The target is an RNA pseudouridylate synthase from Coriobacteriales, or possibly one domain of it. The binding site is a set of strands and neighbouring loops, drawn largely from the two ends of the chain.

Target sequence: MSKTQAFHVVSDGEQLCFMPTREMLAGQLLAAAGISKRQTQRIFVNGRLRLAEQVLHPEDMLSAWEEVKLQLAVRPVQCLDPSAAKGFSLLAADAFFLSVDKPAGILVHGDGTGAPNLSERVAEYLCTQGYAGRPQAIQRLDVATTGLVIFSLTEEFQPAFDALVASNALRKRYLAVVAGDFPSCIHQIDAAIGRDRHNAHRMRIHSHGKEAHTRVCVLQRCKGLSLLELELLSGRRHQIRVHLASVGFPLLGDSLYGGVPHPDGLMLHAWREEFEHPVTQQHIKLETAFPKRFAKLGFTAS

Starting minibinder, 80 residues: GFTEEEVRRMREETLRFIEEITRLYNELERKFGPPSRKTREFFEIFLETAEKALEDADYFEEIKEFYNYFKKYLERELAR

Here is the predicted structure of the unmutated complex.
Amino acid sequence: MSKTQAFHVVSDGEQLCFMPTREMLAGQLLAAAGISKRQTQRIFVNGRLRLAEQVLHPEDMLSAWEEVKLQLAVRPVQCLDPSAAKGFSLLAADAFFLSVDKPAGILVHGDGTGAPNLSERVAEYLCTQGYAGRPQAIQRLDVATTGLVIFSLTEEFQPAFDALVASNALRKRYLAVVAGDFPSCIHQIDAAIGRDRHNAHRMRIHSHGKEAHTRVCVLQRCKGLSLLELELLSGRRHQIRVHLASVGFPLLGDSLYGGVPHPDGLMLHAWREEFEHPVTQQHIKLETAFPKRFAKLGFTAS
Amino acid sequence: GFTEEEVRRMREETLRFIEEITRLYNELERKFGPPSRKTREFFEIFLETAEKALEDADYFEEIKEFYNYFKKYLERELAR
């Protein structure tokens, strides 16, 4: 299998410009870009893929290094002003995705109550920046959890970004604080997780539940607390909260799972995420600032 | 695989590609001011691809073809 990329892609601000690196069919180009069969059909039916003035069809042969233009349903996002973001921090963006640092106390998606949520804040922000599309979060965080959330920006590439989550290709690392001296000998927690039939708001360890795997290492210890780094190898509801509680070390501030209360809330933060960009194939590394509430406890970023 | 001598030659050629593309890119900036977003993104991708080829000779044919394309692209931009 060739290690070379099948194409390169850039934006000219109005359209995406694809450059095949070898001979291929126009339909093969869109498939290589991670565009679903449904979206591919819509693109071709609507004449949205062009070589110069020629509308392309799936069977048309492309030569290497021909500029092929794709018109998205919505014009690509332009330059974004990070200082205009309200109620979250902008971390990174390109034509395909936007990543943000979510504050505590809001949901990623609405729950039907009319309470503000992250998706609405991001949509409002993008609207003020001249973007007419609808961002779609590809992941969720608990209300009290802070940190990274990725939004897919275009319908044509939404399936490719959803696939990162479905295939576990999105490497997620969290910071957490627990009370006590977390044992360095615990490196992984592999207990299956199911619903807690005695409390609909909870999950629990359940031998017949869904597989769940969490890697853990101690980063620092300070004043009777342990700062942990966790890597999720699966993505079950409340996974870190349940797993840490199950080994006797519930998160600081996690009243639902028996943690010591804290006025700054749940000490869980989505800190780093890494993935291969499903369209450009570049390696993407995302990282938030070190959480202030963790620094107040005496921990440092290094 | 490639022989040690072949890898050395490919690295030397890739470095020459970087030098020539950078020279043309800087000339474009000198003559017309900051390059367009499209041109700047091509340059960034070119440099990333060249870095891969310096680390792994399997990328050499890709960077060679990209160089040939991008050199012509920059020469057309300079000629307008």

The binder's helices 2 and 3 lie across the target's His8, Val10, Met19 and Trp65, with salt bridges to target Lys3 and Glu67. All structures here are predicted, and the binding outcomes are computed from them rather than measured. Each variant is made from, and compared with, the best design so far, called the template.

## Variant 1: I45W

Ile45, on binder helix 2, rests against target His8. With tryptophan there, the variant comes out behind in the prediction. No reliable pose emerges, so crowding by the large ring is only a possible explanation.

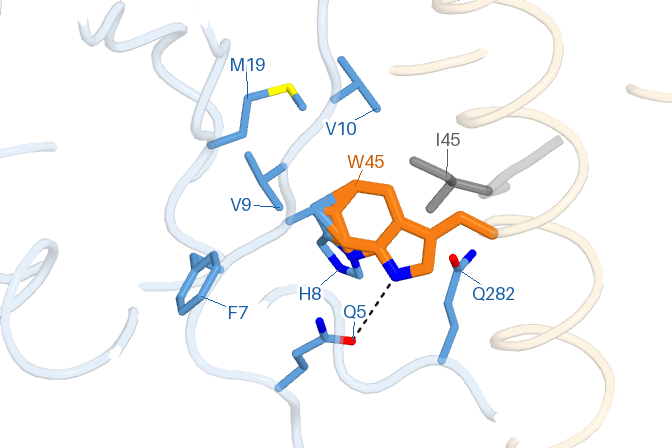
I45W near target His8, Val10 and Gln282, with the old side chain gray, the new one orange and target residues blue. The close-ups each come from a single predicted structure, whose polar contacts are dashed; a bond that most other predictions lack is treated as absent in the text.

## Variant 2: E65G

Glu65, on binder helix 3, lies against target Trp65 and becomes glycine. The modelled interaction gets stronger, and this variant becomes the template. Gly65 hardly reaches the tryptophan, while binder Arg37 gains a hydrogen bond to the backbone of target Val77. Removing the side chain may let the binder settle more comfortably.

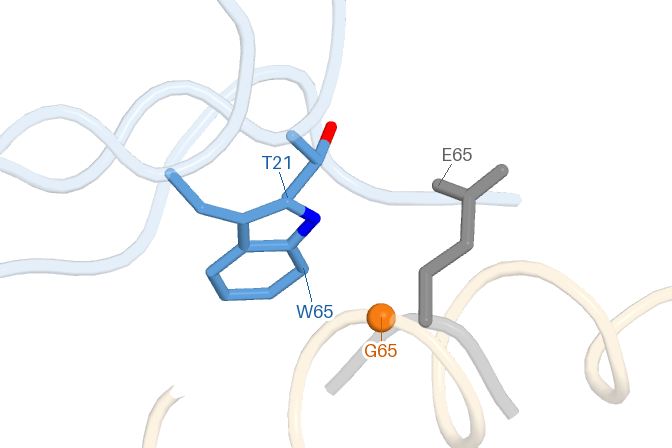
E65G beside target Thr21 and Trp65.

## Variant 3: E48F

Phenylalanine replaces Glu48, a helix 2 residue that only grazes target Gln282. Predicted binding is about the same, and the template stays. The ring also just brushes Gln282, probably too lightly to matter.

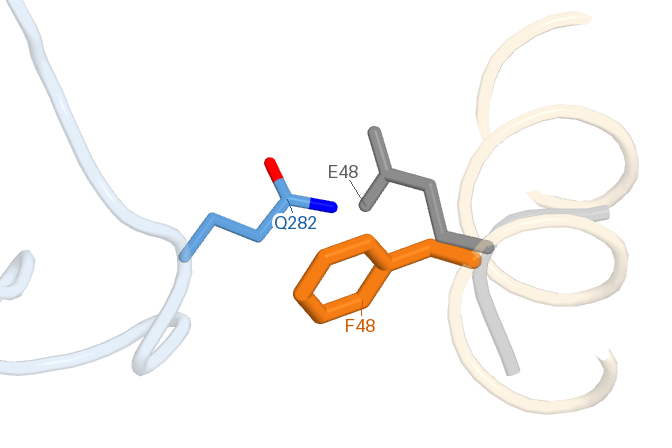
E48F beside target Gln282.

## Variant 4: G65F

Binder Gly65, scarcely in contact with target Trp65, becomes phenylalanine. The modelled interface deteriorates sharply. The binder cannot be placed with confidence, perhaps because there is no room for a ring here.

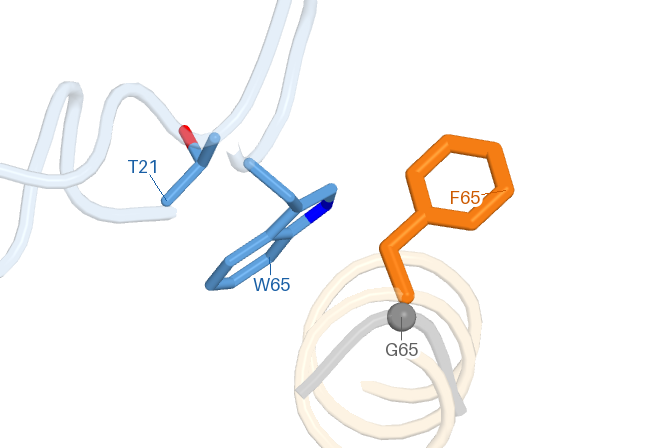
G65F beside target Thr21 and Trp65.

## Variant 5: R37Q and I45H

On helix 2, glutamine replaces Arg37, which hydrogen-bonds to the backbone of target Val77, and histidine replaces Ile45, which touches target His8. Together they are predicted to strengthen binding, and both enter the template. Gln37 only skims target Ser11, Val77 and Gln78, whereas His45 meets target Thr280 and hydrogen-bonds to Gln282. A polar residue plausibly suits those neighbours, but neither change can be credited alone.

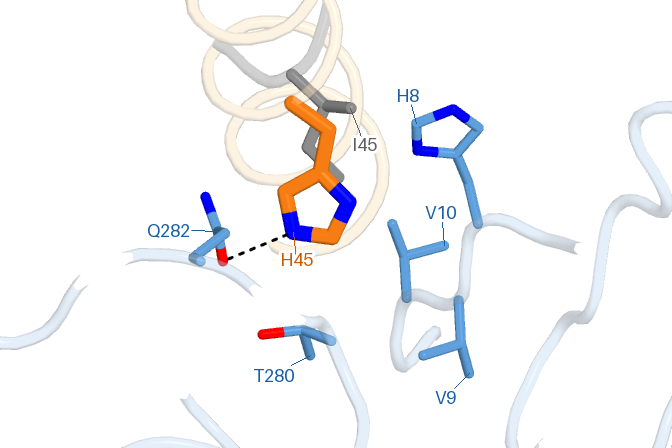
I45H among target His8, Val9, Thr280 and Gln282.

## Variant 6: E48F

In this template, binder Glu48 leans on target Gln282 and hydrogen-bonds to it. Changing it to phenylalanine leaves the prediction roughly level, so glutamate stays. The ring lies against target Gln281 and Gln282, which may compensate for the lost bond.

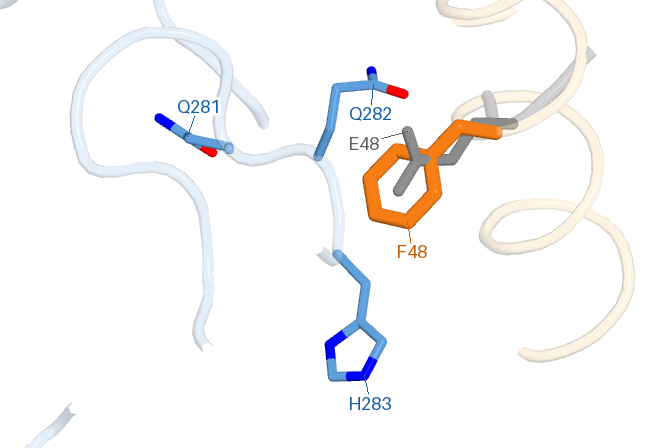
E48F near target Gln281, Gln282 and His283.

## Variant 7: H45N

Binder His45, which contacts target Thr280 and bonds to Gln282, becomes asparagine. The modelled interaction holds steady, and the template is unchanged. Asn45 hydrogen-bonds to Gln282 and the backbone of target Val9, suggesting that a small amide can stand in for the ring.

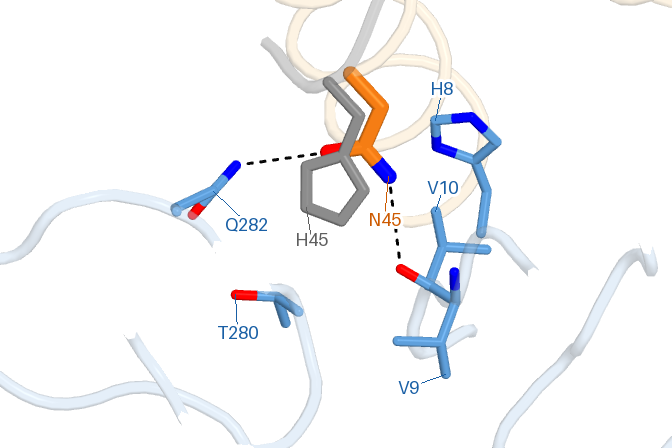
H45N among target Val9, Thr280 and Gln282.

## Variant 8: F66V

Phe66, on binder helix 3, sits against target His8 and Trp65. Valine in its place comes out far behind in the prediction. There is no trustworthy pose to inspect, but valine is probably too short to cover both rings.

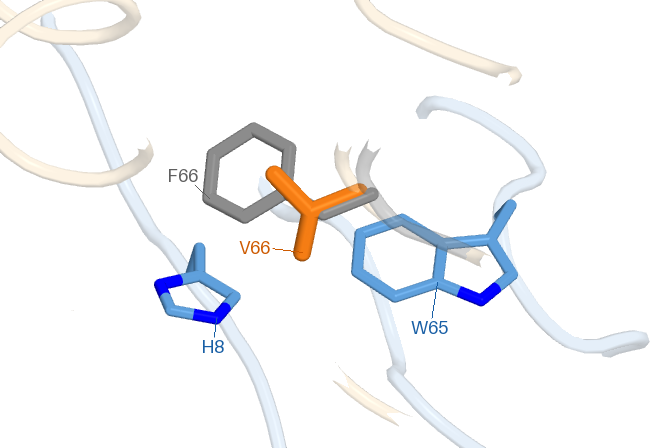
F66V, laid onto the template's pose, beside target His8 and Trp65.

## Variant 9: K38Q

Glutamine replaces Lys38 of helix 2, which runs along target Val10, Asp12 and Cys17 and forms a salt bridge with Glu67, close to the like-charged Lys69. The change is predicted to weaken binding greatly. Gln38 touches target Val10, Ser11 and Asp12 but cannot form the bridge, and binder Glu48 loses its bond to Gln282. Binder Arg76 pairs with Glu67 instead, apparently without making up for the lysine.

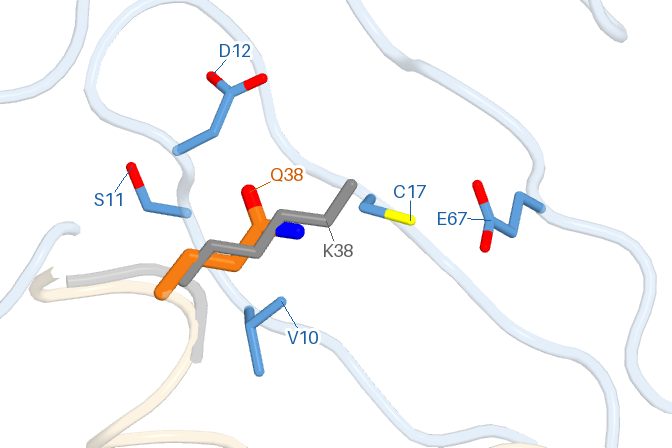
K38Q among target Val10, Asp12, Cys17 and Glu67.

## Variant 10: F42L

Phe42, on helix 2, contacts target Val10 and Met19 and becomes leucine. The modelled interface improves markedly, making this the template. Leu42 keeps only the Val10 contact, so the contacts alone do not explain the gain. A smaller hydrophobic side chain may fit the strand surface more easily.

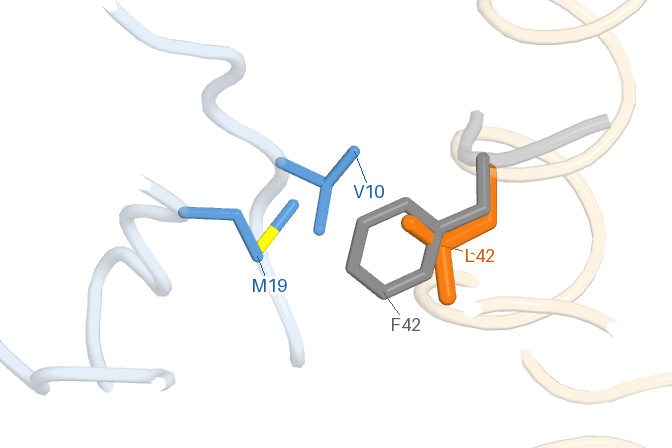
F42L beside target Val10 and Met19.

## Variant 11: H45Q and E48Q

Binder His45 and Glu48 each become glutamine. In the template, both hydrogen-bond to target Gln282 and to the target backbone, His45 at Val9 and Glu48 at His283. The variant roughly ties in the prediction and is not kept. Gln45 bonds to target His8 and the Val9 backbone, while Gln48 retains the Gln282 bond, so the rearranged network seems comparable.

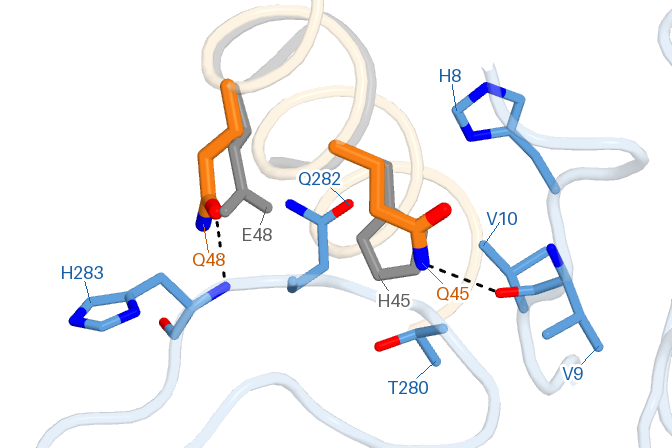
H45Q and E48Q near target His8, Val9, Gln282 and His283.

## Variant 12: F66R

Arginine replaces binder Phe66 against target His8 and Trp65. The modelled interaction gets much weaker. Arg66 touches both rings and hydrogen-bonds to His8, but binder Glu41 loses its hold on target Val10 and Ser11, and His45 its bond to Val9. Accommodating a long, charged side chain may shift helix 2.

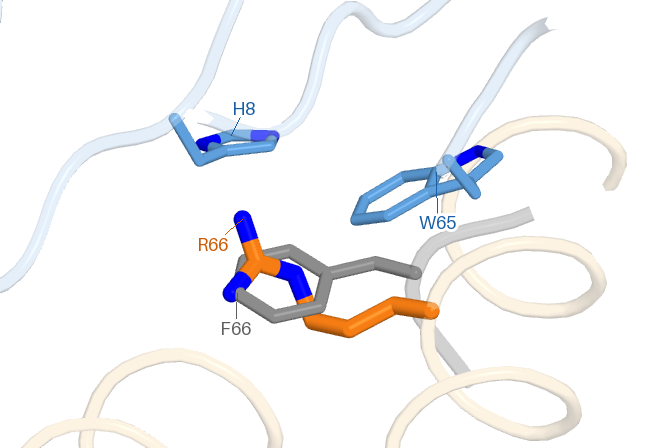
F66R beside target His8 and Trp65.

## Variant 13: G65I

Binder Gly65, at the fringe of target Trp65, becomes isoleucine. This variant falls far behind in the prediction. Its pose is uncertain, though a branched side chain could plausibly hold helix 3 away from the target.

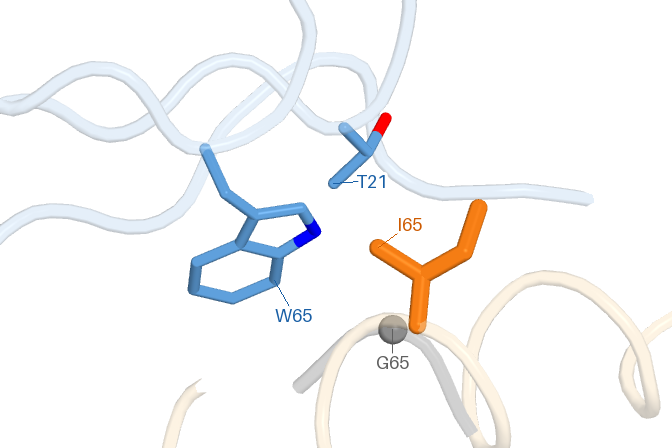
G65I beside target Thr21 and Trp65.

## Variant 14: G65M

The same glycine, with its faint contact to target Trp65, becomes methionine. The modelled interface deteriorates severely. Met65 does lie against the tryptophan, while binder Tyr59 loses target Thr4 and binder Asp58 gains a backbone hydrogen bond to target Lys3. Even a flexible side chain here appears to disturb how helix 3 sits.

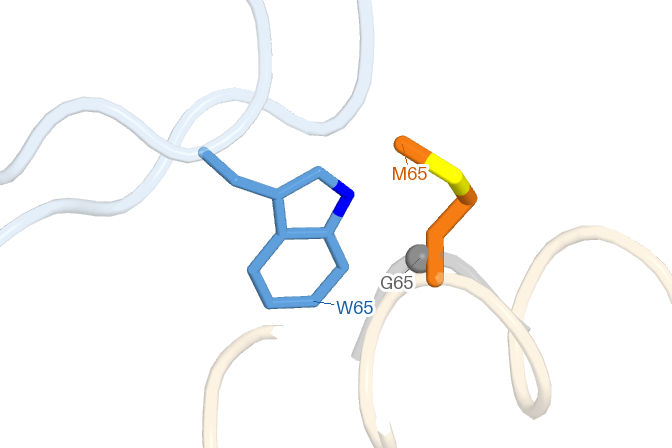
G65M beside target Trp65.

## Variant 15: H45N and E48F

Asparagine and phenylalanine replace binder His45 and Glu48, which between them bond to target Val9, Gln282 and His283. Predicted binding hardly moves, and the template stands. Asn45 preserves the bonds to Val9 and Gln282, while Phe48 simply rests on Gln282. The hydrogen bonds from position 48 therefore look dispensable.

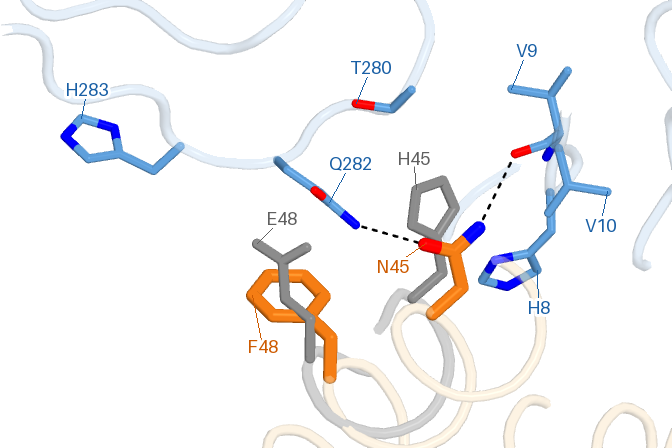
H45N and E48F near target Val9, Gln282 and His283.

## Variant 16: H45Q

Binder His45, touching target Thr280 and bonded to Val9 and Gln282, becomes glutamine on its own. The modelled interaction is essentially unchanged, so histidine stays. Gln45 bonds to target His8 and the Val9 backbone, which may offset the Gln282 bonds lost from positions 45 and 48.

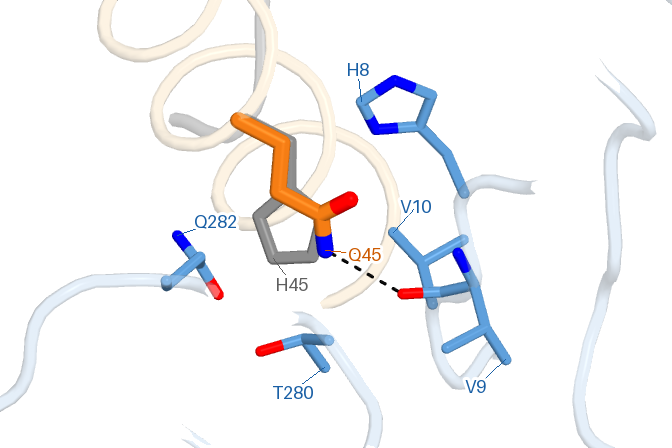
H45Q among target His8, Val9, Thr280 and Gln282.

## Variant 17: E48R and F66E

Binder Glu48, bonded to target Gln282 and His283, becomes arginine, and Phe66, against target His8 and Trp65, becomes glutamate. The pair is predicted to weaken binding substantially. Arg48 touches Gln282 without bonding, and Glu66 contacts both rings and bonds to His8. Binder His45 trades its usual partners for target Gln5 and His8. A charge at 66 may again fit poorly, but the two changes cannot be separated.

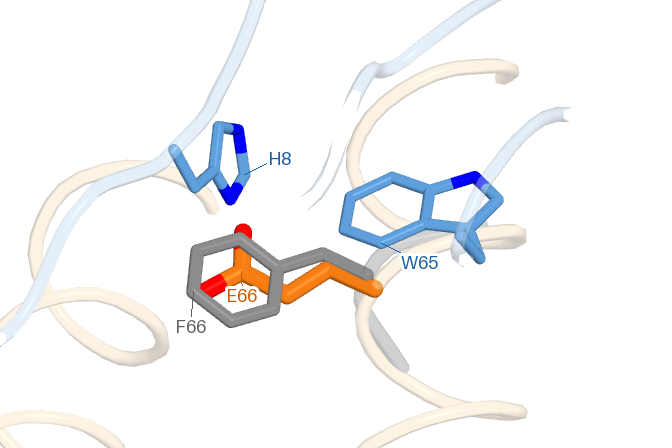
F66E beside target His8 and Trp65.

## The best design

Variant 10 is the best overall. It carries R37Q, F42L, I45H and E65G, and comes out far ahead of the starting design in the prediction, with a confidently modelled interface.

Final sequence: GFTEEEVRRMREETLRFIEEITRLYNELERKFGPPSQKTRELFEHFLETAEKALEDADYFEEIKGFYNYFKKYLERELAR

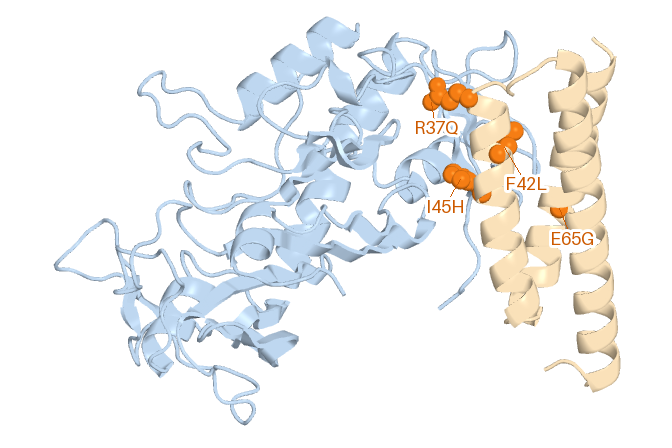
The final complex, with the target pale blue, the binder pale orange and side chains that differ from the start as orange spheres.

## What this target wants from a binder

On helix 2, the predictions favor lysine at 38 to pair with target Glu67, and leucine over phenylalanine at 42 against target Val10. Position 45 accepts a medium-sized hydrogen-bonding residue facing target Val9 and Gln282, with histidine, asparagine and glutamine about equal. Position 48 is tolerant, taking glutamate, glutamine or phenylalanine.

On helix 3, they favor glycine at 65 next to phenylalanine at 66, whose ring meets target His8 and Trp65. Other contacts come from positions that are never varied. Binder Glu41 holds target Val10 and Ser11, and binder Tyr69 meets target Met19, Trp65 and Glu67. Binder Asp56, Asp58, Tyr59 and Glu62 engage the target's N-terminal stretch, with the aspartates paired to Lys3.

The predictions argue against bulk at 65, tryptophan at 45, a neutral glutamine at 38, and a small or charged side chain at 66.